The starting design is an 89-residue minibinder with no reliably predicted position on its target, a DUF1840 domain-containing protein from Betaproteobacteria. All structures and binding effects here are model predictions, so experiments might show something different.

Target sequence: MALVIFRSKAAADITMFAENARRIFEILGRPESPRGVITSEQVPDALQQLNAAVEEEKTQLNTGPAGTKNNEPSEPLQARGITFSQRAFPLIEMLRAAQKKGADVTWGT

Starting binder sequence: QSDIEVIESAIKLVDNDDYEKLTIIRKMKGLKDGGRDYIVQLMPYEEDSPVKFNLYIFAEEDYYDEEMFFFDNKEDLRKELLKVLKKLQ

Backbone model:
């Protein structure tokens, strides 16, 4: 399986499967590329787009019959139950750090 | 710093309620039999909520060999870090 490694001077590297990274690039309106950059000037807009997708998914899961969890949030999740929001979370945190420090976020194999 | 020392340091941070520095992003060997590498990512998932952490452990080689945890209390977070530590020892 192909991996994408995201890097920023503001945070430690993060790694995800290319399939999950593809979904993120779709949300950001960016073409898939083996190398790329979200510049420090682009980071706030990227964060806003990803946060909006997270909130939209959260709303759908809470109102949909298949997405409801019991009120016990400390339970571990199984691999098949991992949501887009959960998979995107490390990149969202990297982007928040990059926004605070005025850094770029890059990827490339 | 060894993988064991990384996990031990994380447990000390939890014991001291020092969550601001609690982050792990590291490739570790030995979490399961067979010598497979796992990426271990521990990060906060809700701003201003000190014990809310996400732990994601996955194998580069196998898309389906993954575990993800969301914690909202100190005891469960500590317990799962201890399980990781025991696997490394």
């Amino acid at each position: 399986m192909a991996l994408v490694i995201f890097r920023s001077k503001a945070a430690a590297d993060i790694t995800m499967f290319a399939e999950n990274a593809r979904r993120i690039f779709e949300i950001l309106g960016r073409p898939e590329s083996p190398r790329g950059v979200i510049t420090s000037e682009q980071v706030p807009d990227a964060l806003q787009q990803l946060n909006a997708a997270v909130e939209e998914e959260k709303t759908q899961l809470n109102t949909g019959p298949a997405g409801t969890k019991n009120n016990e949030p400390s339970e571990p999740l199984q691999a098949r139950g991992i949501t887009f929001s959960q998979r995107a979370f490390p990149l969202i945190e990297m982007l928040r750090a990059a926004q605070k420090k005025g850094a770029d976020v890059t990827w490339g194999t | 710093q060894s993988d064991i020392e990384v996990i031990e340091s994380a447990i000390k941070l939890v014991d001291n309620d020092d969550y601001e520095k609690l982050t792990i992003i590291r490739k570790m060997k030995g979490l399961k039999d067979g010598g497979r590498d796992y990426i271990v990512q521990l990060m906060p998932y809700e701003e201003d909520s000190p014990v809310k952490f996400n732990l994601y452990i996955f194998a580069e080689e196998d898309y389906y060999d993954e575990e993800m945890f969301f914690f909202d209390n100190k005891e469960d977070l500590r317990k799962e870090l201890l399980k990781v530590l025991k696997k490394l020892q």

Each step makes one or more substitutions in the parent sequence, the best binder so far, and is judged against it.

## Step 1: M68P

Q: Is a gain, a loss or no change predicted from M68P, in the binder's fourth strand?

A: A loss. Neither version docks convincingly, so contacts cannot explain it. Proline lacks a backbone NH and generally suits strands poorly, which may contribute.

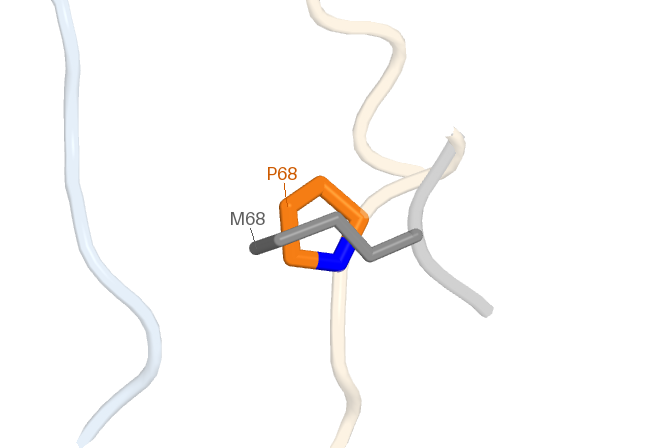
M68P, with the parent overlaid on the new pose, the old side chain gray and the new orange; target residues, blue elsewhere, are too distant to draw. Each close-up shows one of several predicted models, with close polar atoms joined by dashes; the discussion ignores those that don't recur across predictions.

## Step 2: F71L

Q: Is F71L, in the fourth strand, predicted to give a stronger binder, a weaker binder or no change?

A: A stronger binder, and F71L is carried forward. The binder now takes a definite position, although L71 only grazes target P73, which hardly explains the gain.

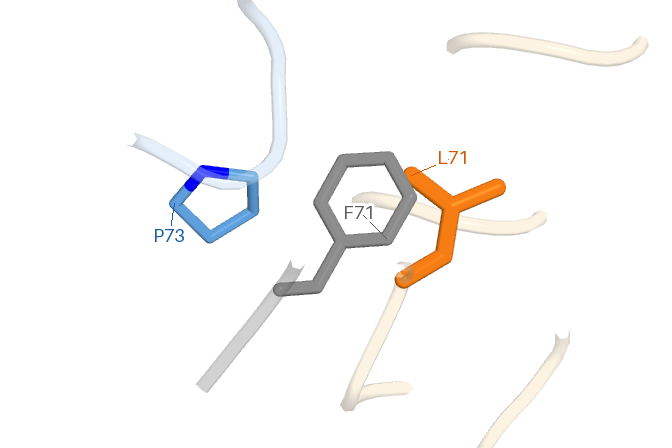
F71L beside target P73.

## Step 3: F69K

Q: What is the predicted binding consequence of F69K, in the same strand?

A: Greatly reduced binding. Binder F69 lies against the target loop at S74, E75 and P76, whereas the lysine variant has no dependable placement. A flexible, charged chain probably cannot replace the ring's broad packing surface.

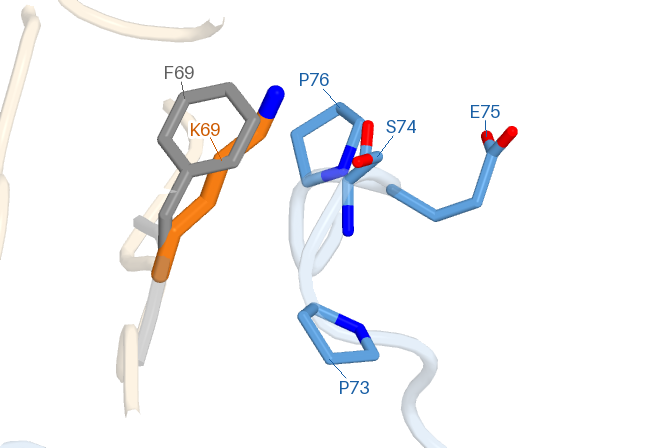
F69K overlaid on the parent pose, with target P73, S74, E75 and P76.

## Step 4: Y63W and F69Q

Q: Is the variant combining loop substitution Y63W with F69Q predicted to bind worse than the parent sequence?

A: Yes, it is worse. Binder Y63 rests on target M1, F17 and E19 and hydrogen-bonds to N20. With both it and F69 replaced, the docking becomes uncertain. Losing the ring at 69 may hurt again, but the effects cannot be separated.

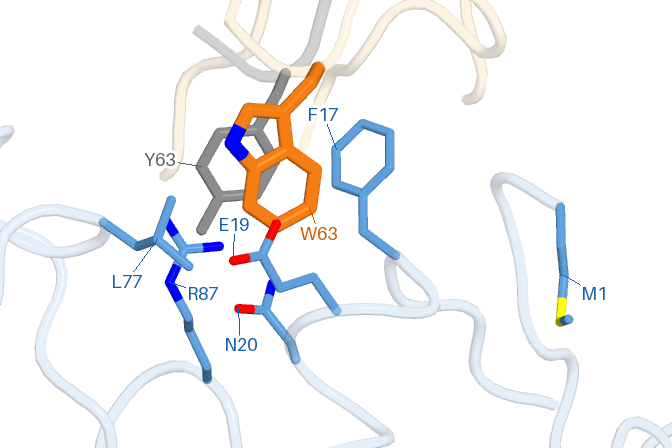
Y63W with target M1, F17, E19 and N20.

## Step 5: Y45F

Q: What does the loop substitution Y45F do to predicted affinity?

A: It raises it greatly, and Y45F joins the parent sequence. Binder Y45 packs only against target F89, while F45 also reaches P90 and E93. Removing the hydroxyl probably lets the ring settle better against this largely nonpolar patch of helix.

Elsewhere, binder Q41 gains packing and a hydrogen bond with target T15, and binder E46 gains a salt bridge to target K100. Binder I25 and M68 lose their respective contacts with target A12 and Q86.

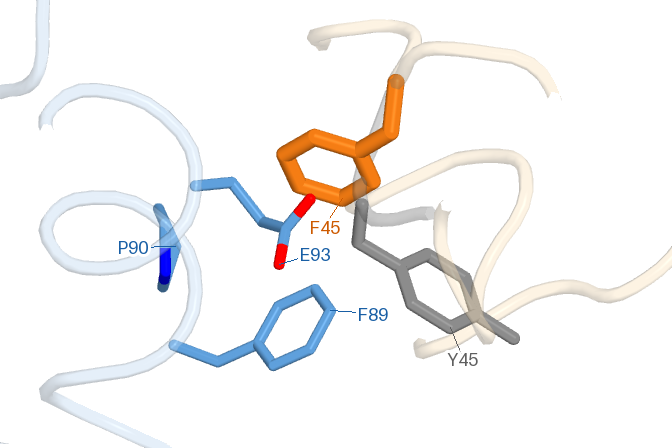
Y45F with target F89, P90 and E93.

## Step 6: E60F

Q: Gain, loss or no change in predicted binding from the loop substitution E60F?

A: A large loss. Both side chains pack against target L3. Binder M68 regains target Q86, but binder Y63 loses its hydrogen bond to target N20, suggesting that the bulky ring disturbs its own loop.

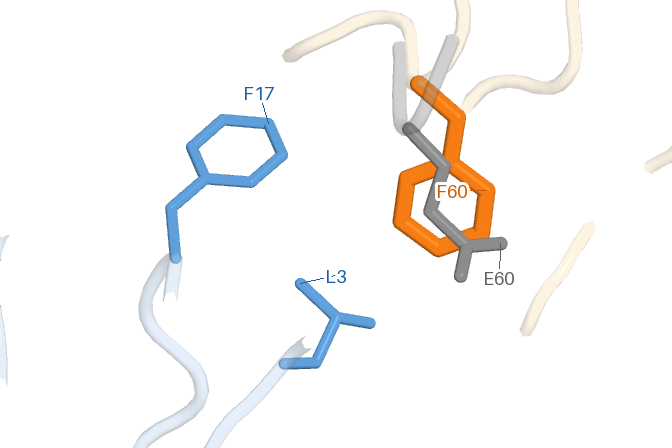
E60F with target L3 and F17.

## Step 7: P50D

Q: Where do the predictions place the loop substitution P50D: stronger binder, weaker binder or no change?

A: A much weaker binder. Binder P50 sits against target F89, whereas D50 finds no lasting partner and the binder shifts. The Q41 hydrogen bond to target T15, F45 packing against target P90 and the E46 bridge to target K100 all go.

New packing by binder I25, N54 and M68 does not compensate. Proline probably supplies both loop rigidity and a nonpolar face for the target's ring.

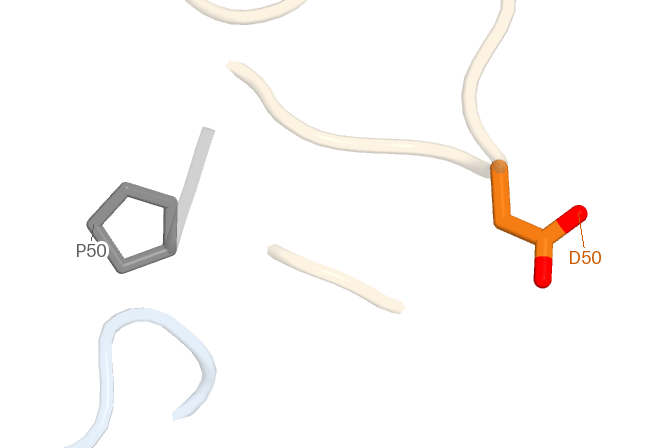
P50D, with the parent overlaid on the new pose and no target residue near enough to draw.

## Step 8: P50D and E67Y

Q: How would you summarise the predicted effect of P50D together with E67Y, in the fourth strand?

A: Reduced binding. Binder D50 again lacks a stable contact, and the E46 bridge to target K100 is lost. Binder Y67 keeps the packing that E67 makes against target P76 and adds Q78. The loss is milder than with P50D alone, so tyrosine may offset some damage.

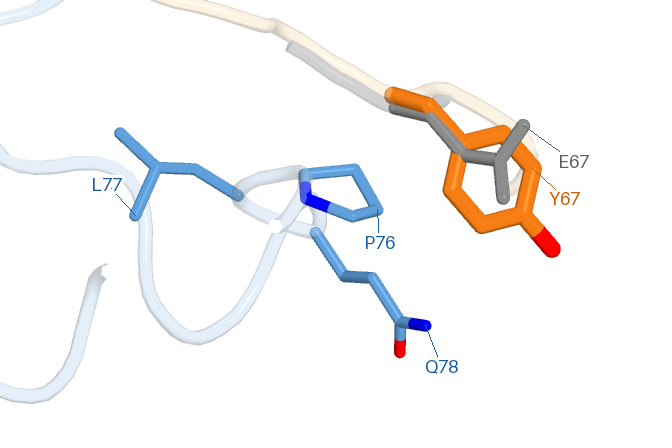
E67Y with target P76, L77 and Q78.

## Step 9: E66R and E80N

Q: With E66R in the fourth strand and E80N in the second helix, is binding predicted to be worse than for the parent sequence?

A: Yes, far worse. Binder E66 packs against target A79 and I82 and forms a salt bridge with R87, while binder E80 only brushes target S74. The variant cannot be placed reliably. Repulsion between the new arginine and target R87 is plausible, though this pair does not isolate it.

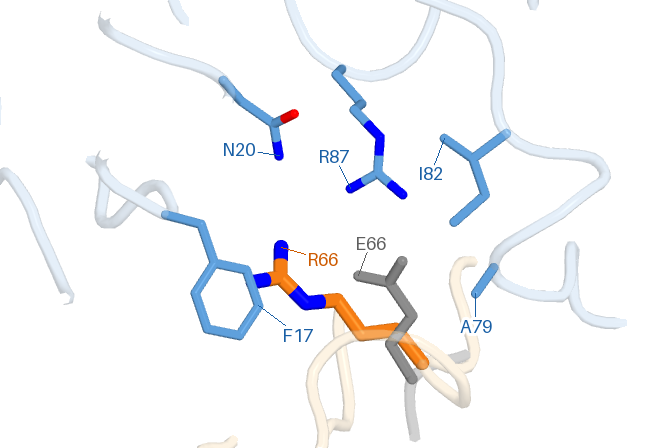
E66R overlaid on the parent pose, with target A79, I82 and R87.

## Step 10: D48N

Q: What does the loop substitution D48N do to modelled affinity?

A: It lowers it sharply. Binder D48 forms salt bridges with target R96 and K100, while N48 holds no consistent contact. Since asparagine is nearly the same size, the negative charge appears to be what counts.

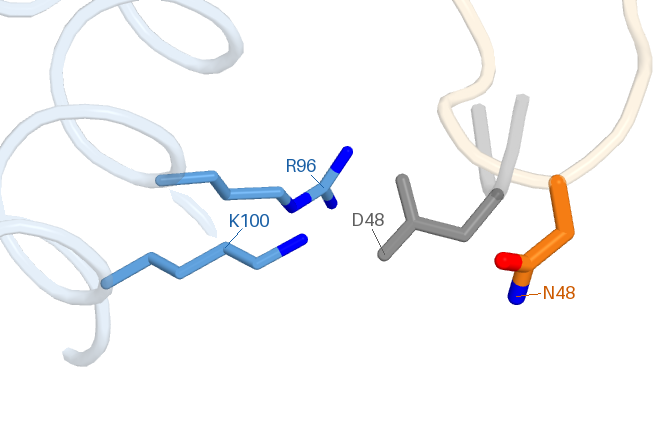
D48N with target R96 and K100.

## Step 11: Q41L

Q: Does Q41L, in the second strand, bring a predicted gain, loss or no change?

A: A large loss. Binder Q41 packs against target I14 and T15 and hydrogen-bonds to both the backbone and side chain of T15. Leucine's side chain can make neither bond, which may be why the variant finds no clear docking position.

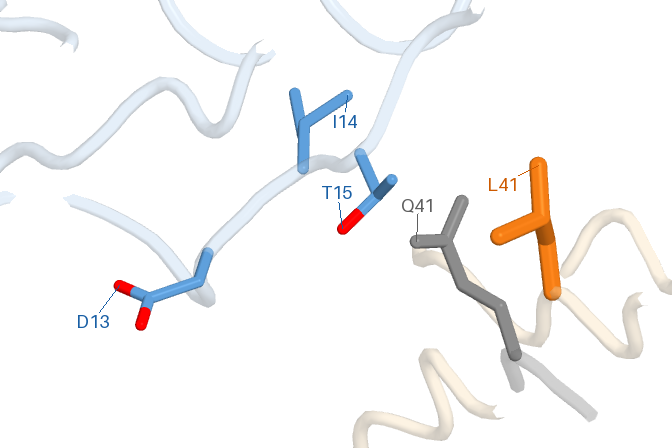
Q41L with target D13, I14 and T15.

## Step 12: E67D

Q: Which prediction fits E67D, in the fourth strand: stronger binder, weaker binder or no change?

A: Essentially no change, so the parent sequence stays. Both acids pack against target P76, a contact that apparently does not need glutamate's extra length.

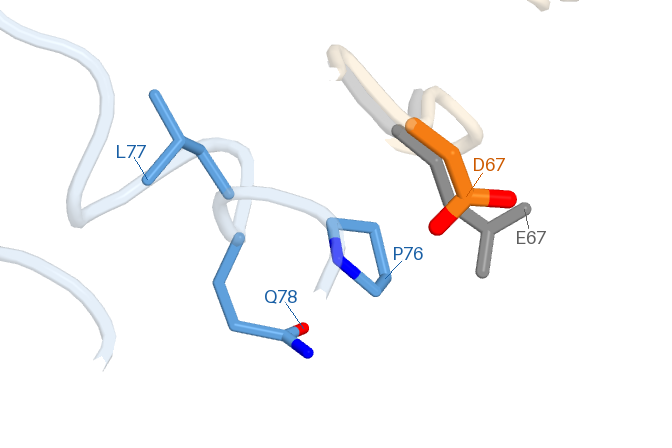
E67D with target P76, L77 and Q78.

## Step 13: E66Y

Q: What is the computed binding consequence of E66Y, in the same strand?

A: Greatly reduced binding. Binder E66 pairs with target R87 and packs against A79 and I82, but the tyrosine variant has no trustworthy pose. Together with the earlier arginine variant, this suggests that the site needs a negative charge that bulk cannot replace.

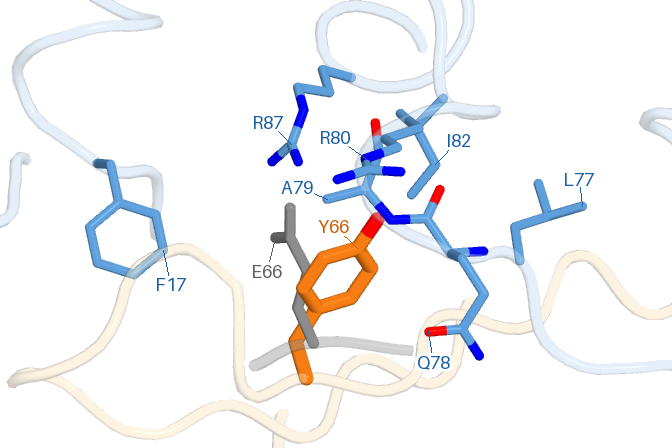
E66Y with target residues including A79, I82 and R87.

## Step 14: F70H

Q: Is the fourth-strand variant F70H expected to bind worse than the parent sequence?

A: Yes, much worse. Binder F70 nestles among target L77, Q86 and F89, and with histidine the binder's placement becomes doubtful. The smaller, more polar ring probably suits this mostly hydrophobic site poorly.

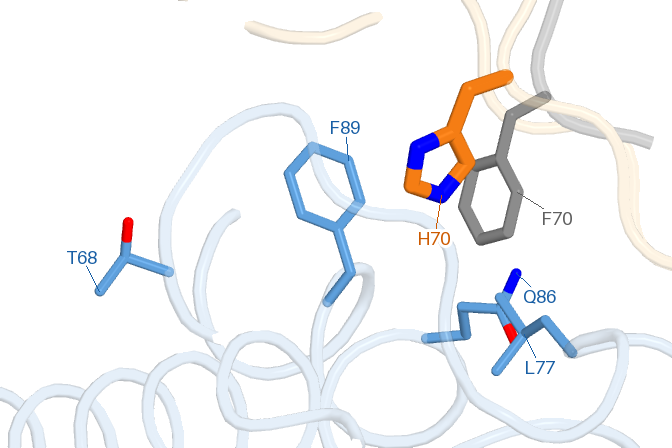
F70H with target T68, L77, Q86 and F89.

## Step 15: E46D and Y64F

Q: What do the loop substitutions E46D and Y64F together do to predicted affinity?

A: Nothing meaningful, and neither is kept. Binder D46 preserves the salt bridge to target K100 but sits near the like-charged target E93. Binder F64 only skims target A79, where Y64 packs.

Binder Q41 also loses its packing against target T15, and binder D48 its bridge to target R96. The contacts do not explain why these changes cost so little.

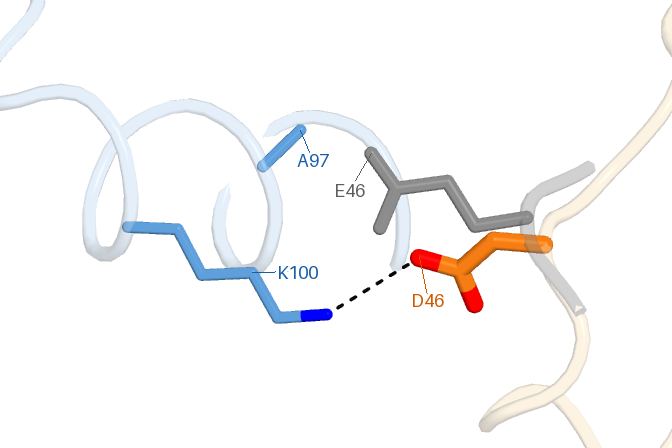
E46D with target A97 and K100.

## Step 16: S49M and M68F

Q: Gain, loss or no change in modelled binding from S49M, in a loop, with M68F, in the fourth strand?

A: A large loss. Binder S49 hydrogen-bonds to target E93, whereas M49 has no persistent partner. Binder M68 packs against target I82 and shares a backbone hydrogen bond with L77. Its replacement keeps target I82 and adds Q86 and R87, but lacks that bond.

Binder N54 gains target P90, yet binder E46 and D48 lose their salt bridges. Extra packing seems a poor trade for these polar contacts, although neither substitution can be blamed alone.

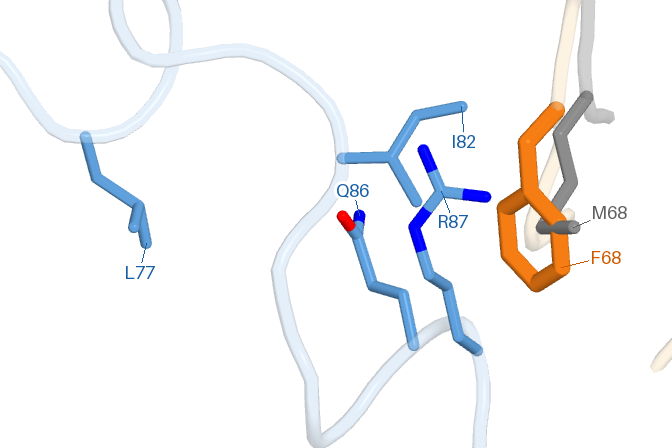
M68F with target L77, I82, Q86 and R87.

## Step 17: T23S and I25N

Q: Are T23S, in a loop, and I25N, in the first strand, together predicted to give a stronger binder, a weaker binder or no change?

A: A stronger binder, and both are kept. Binder T23 packs against target A12, which S23 scarcely reaches. Binder position 25 trades packing against target D13 for a hydrogen bond to T15.

Binder Q41 gives up its packing and side-chain bond with target T15 but keeps the backbone bond, and binder Y56 gains a hydrogen bond to target R87. This rearranged polar network may explain the gain, which belongs to the pair.

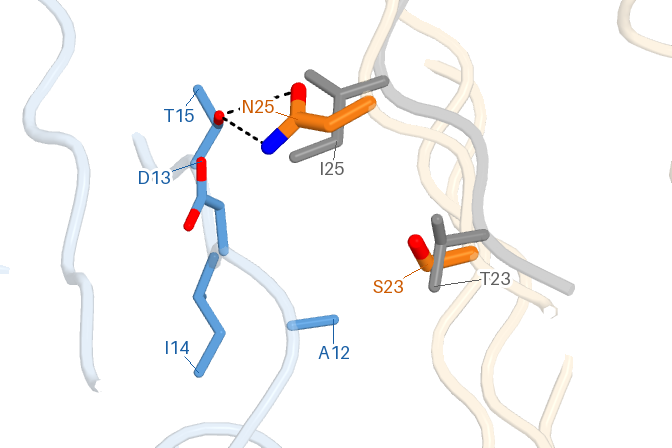
I25N and T23S with target A12, D13, I14 and T15.

## The overall best design

The best design carries T23S, I25N, Y45F and F71L. It has a confidently modelled interface and is predicted to bind far better than the start.

Final binder sequence: QSDIEVIESAIKLVDNDDYEKLSINRKMKGLKDGGRDYIVQLMPFEEDSPVKFNLYIFAEEDYYDEEMFFLDNKEDLRKELLKVLKKLQ

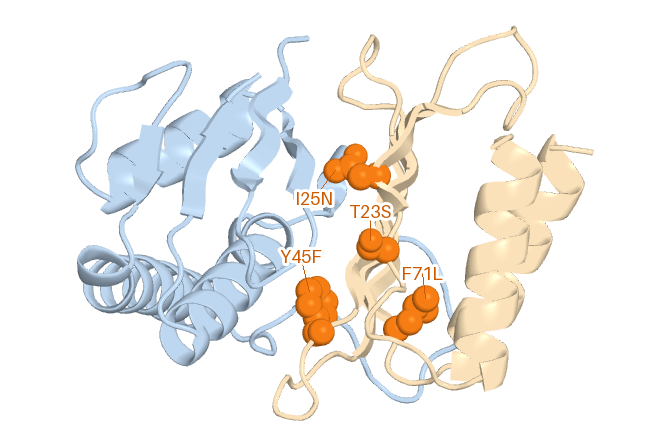
The final complex, with the target pale blue, the binder pale orange and side chains that differ from the start as orange spheres.

## What this target wants

The predictions favor nonpolar packing around target F89, supplied by binder F45, P50, V51 and F70. Nearby they favor an acid at binder position 48 for target R96 and K100, with binder S49 hydrogen-bonding to target E93.

Along the binder's fourth strand, the favored arrangement has acidic E66 facing target R87, M68 backbone-bonded to target L77, aromatic F69 against target E75 and P76, and leucine at 71. Position 67 tolerates a shorter acid. Hydrogen bonds complete the modelled interface: binder N25 and Q41 to target T15, binder Y56 to target R87, and binder Y63 to target N20.

The predictions argue against adding polarity at binder positions 45, 50, 69 or 70, removing the charge at 48 or 66, and placing leucine at 41, phenylalanine at 60 or proline at 68.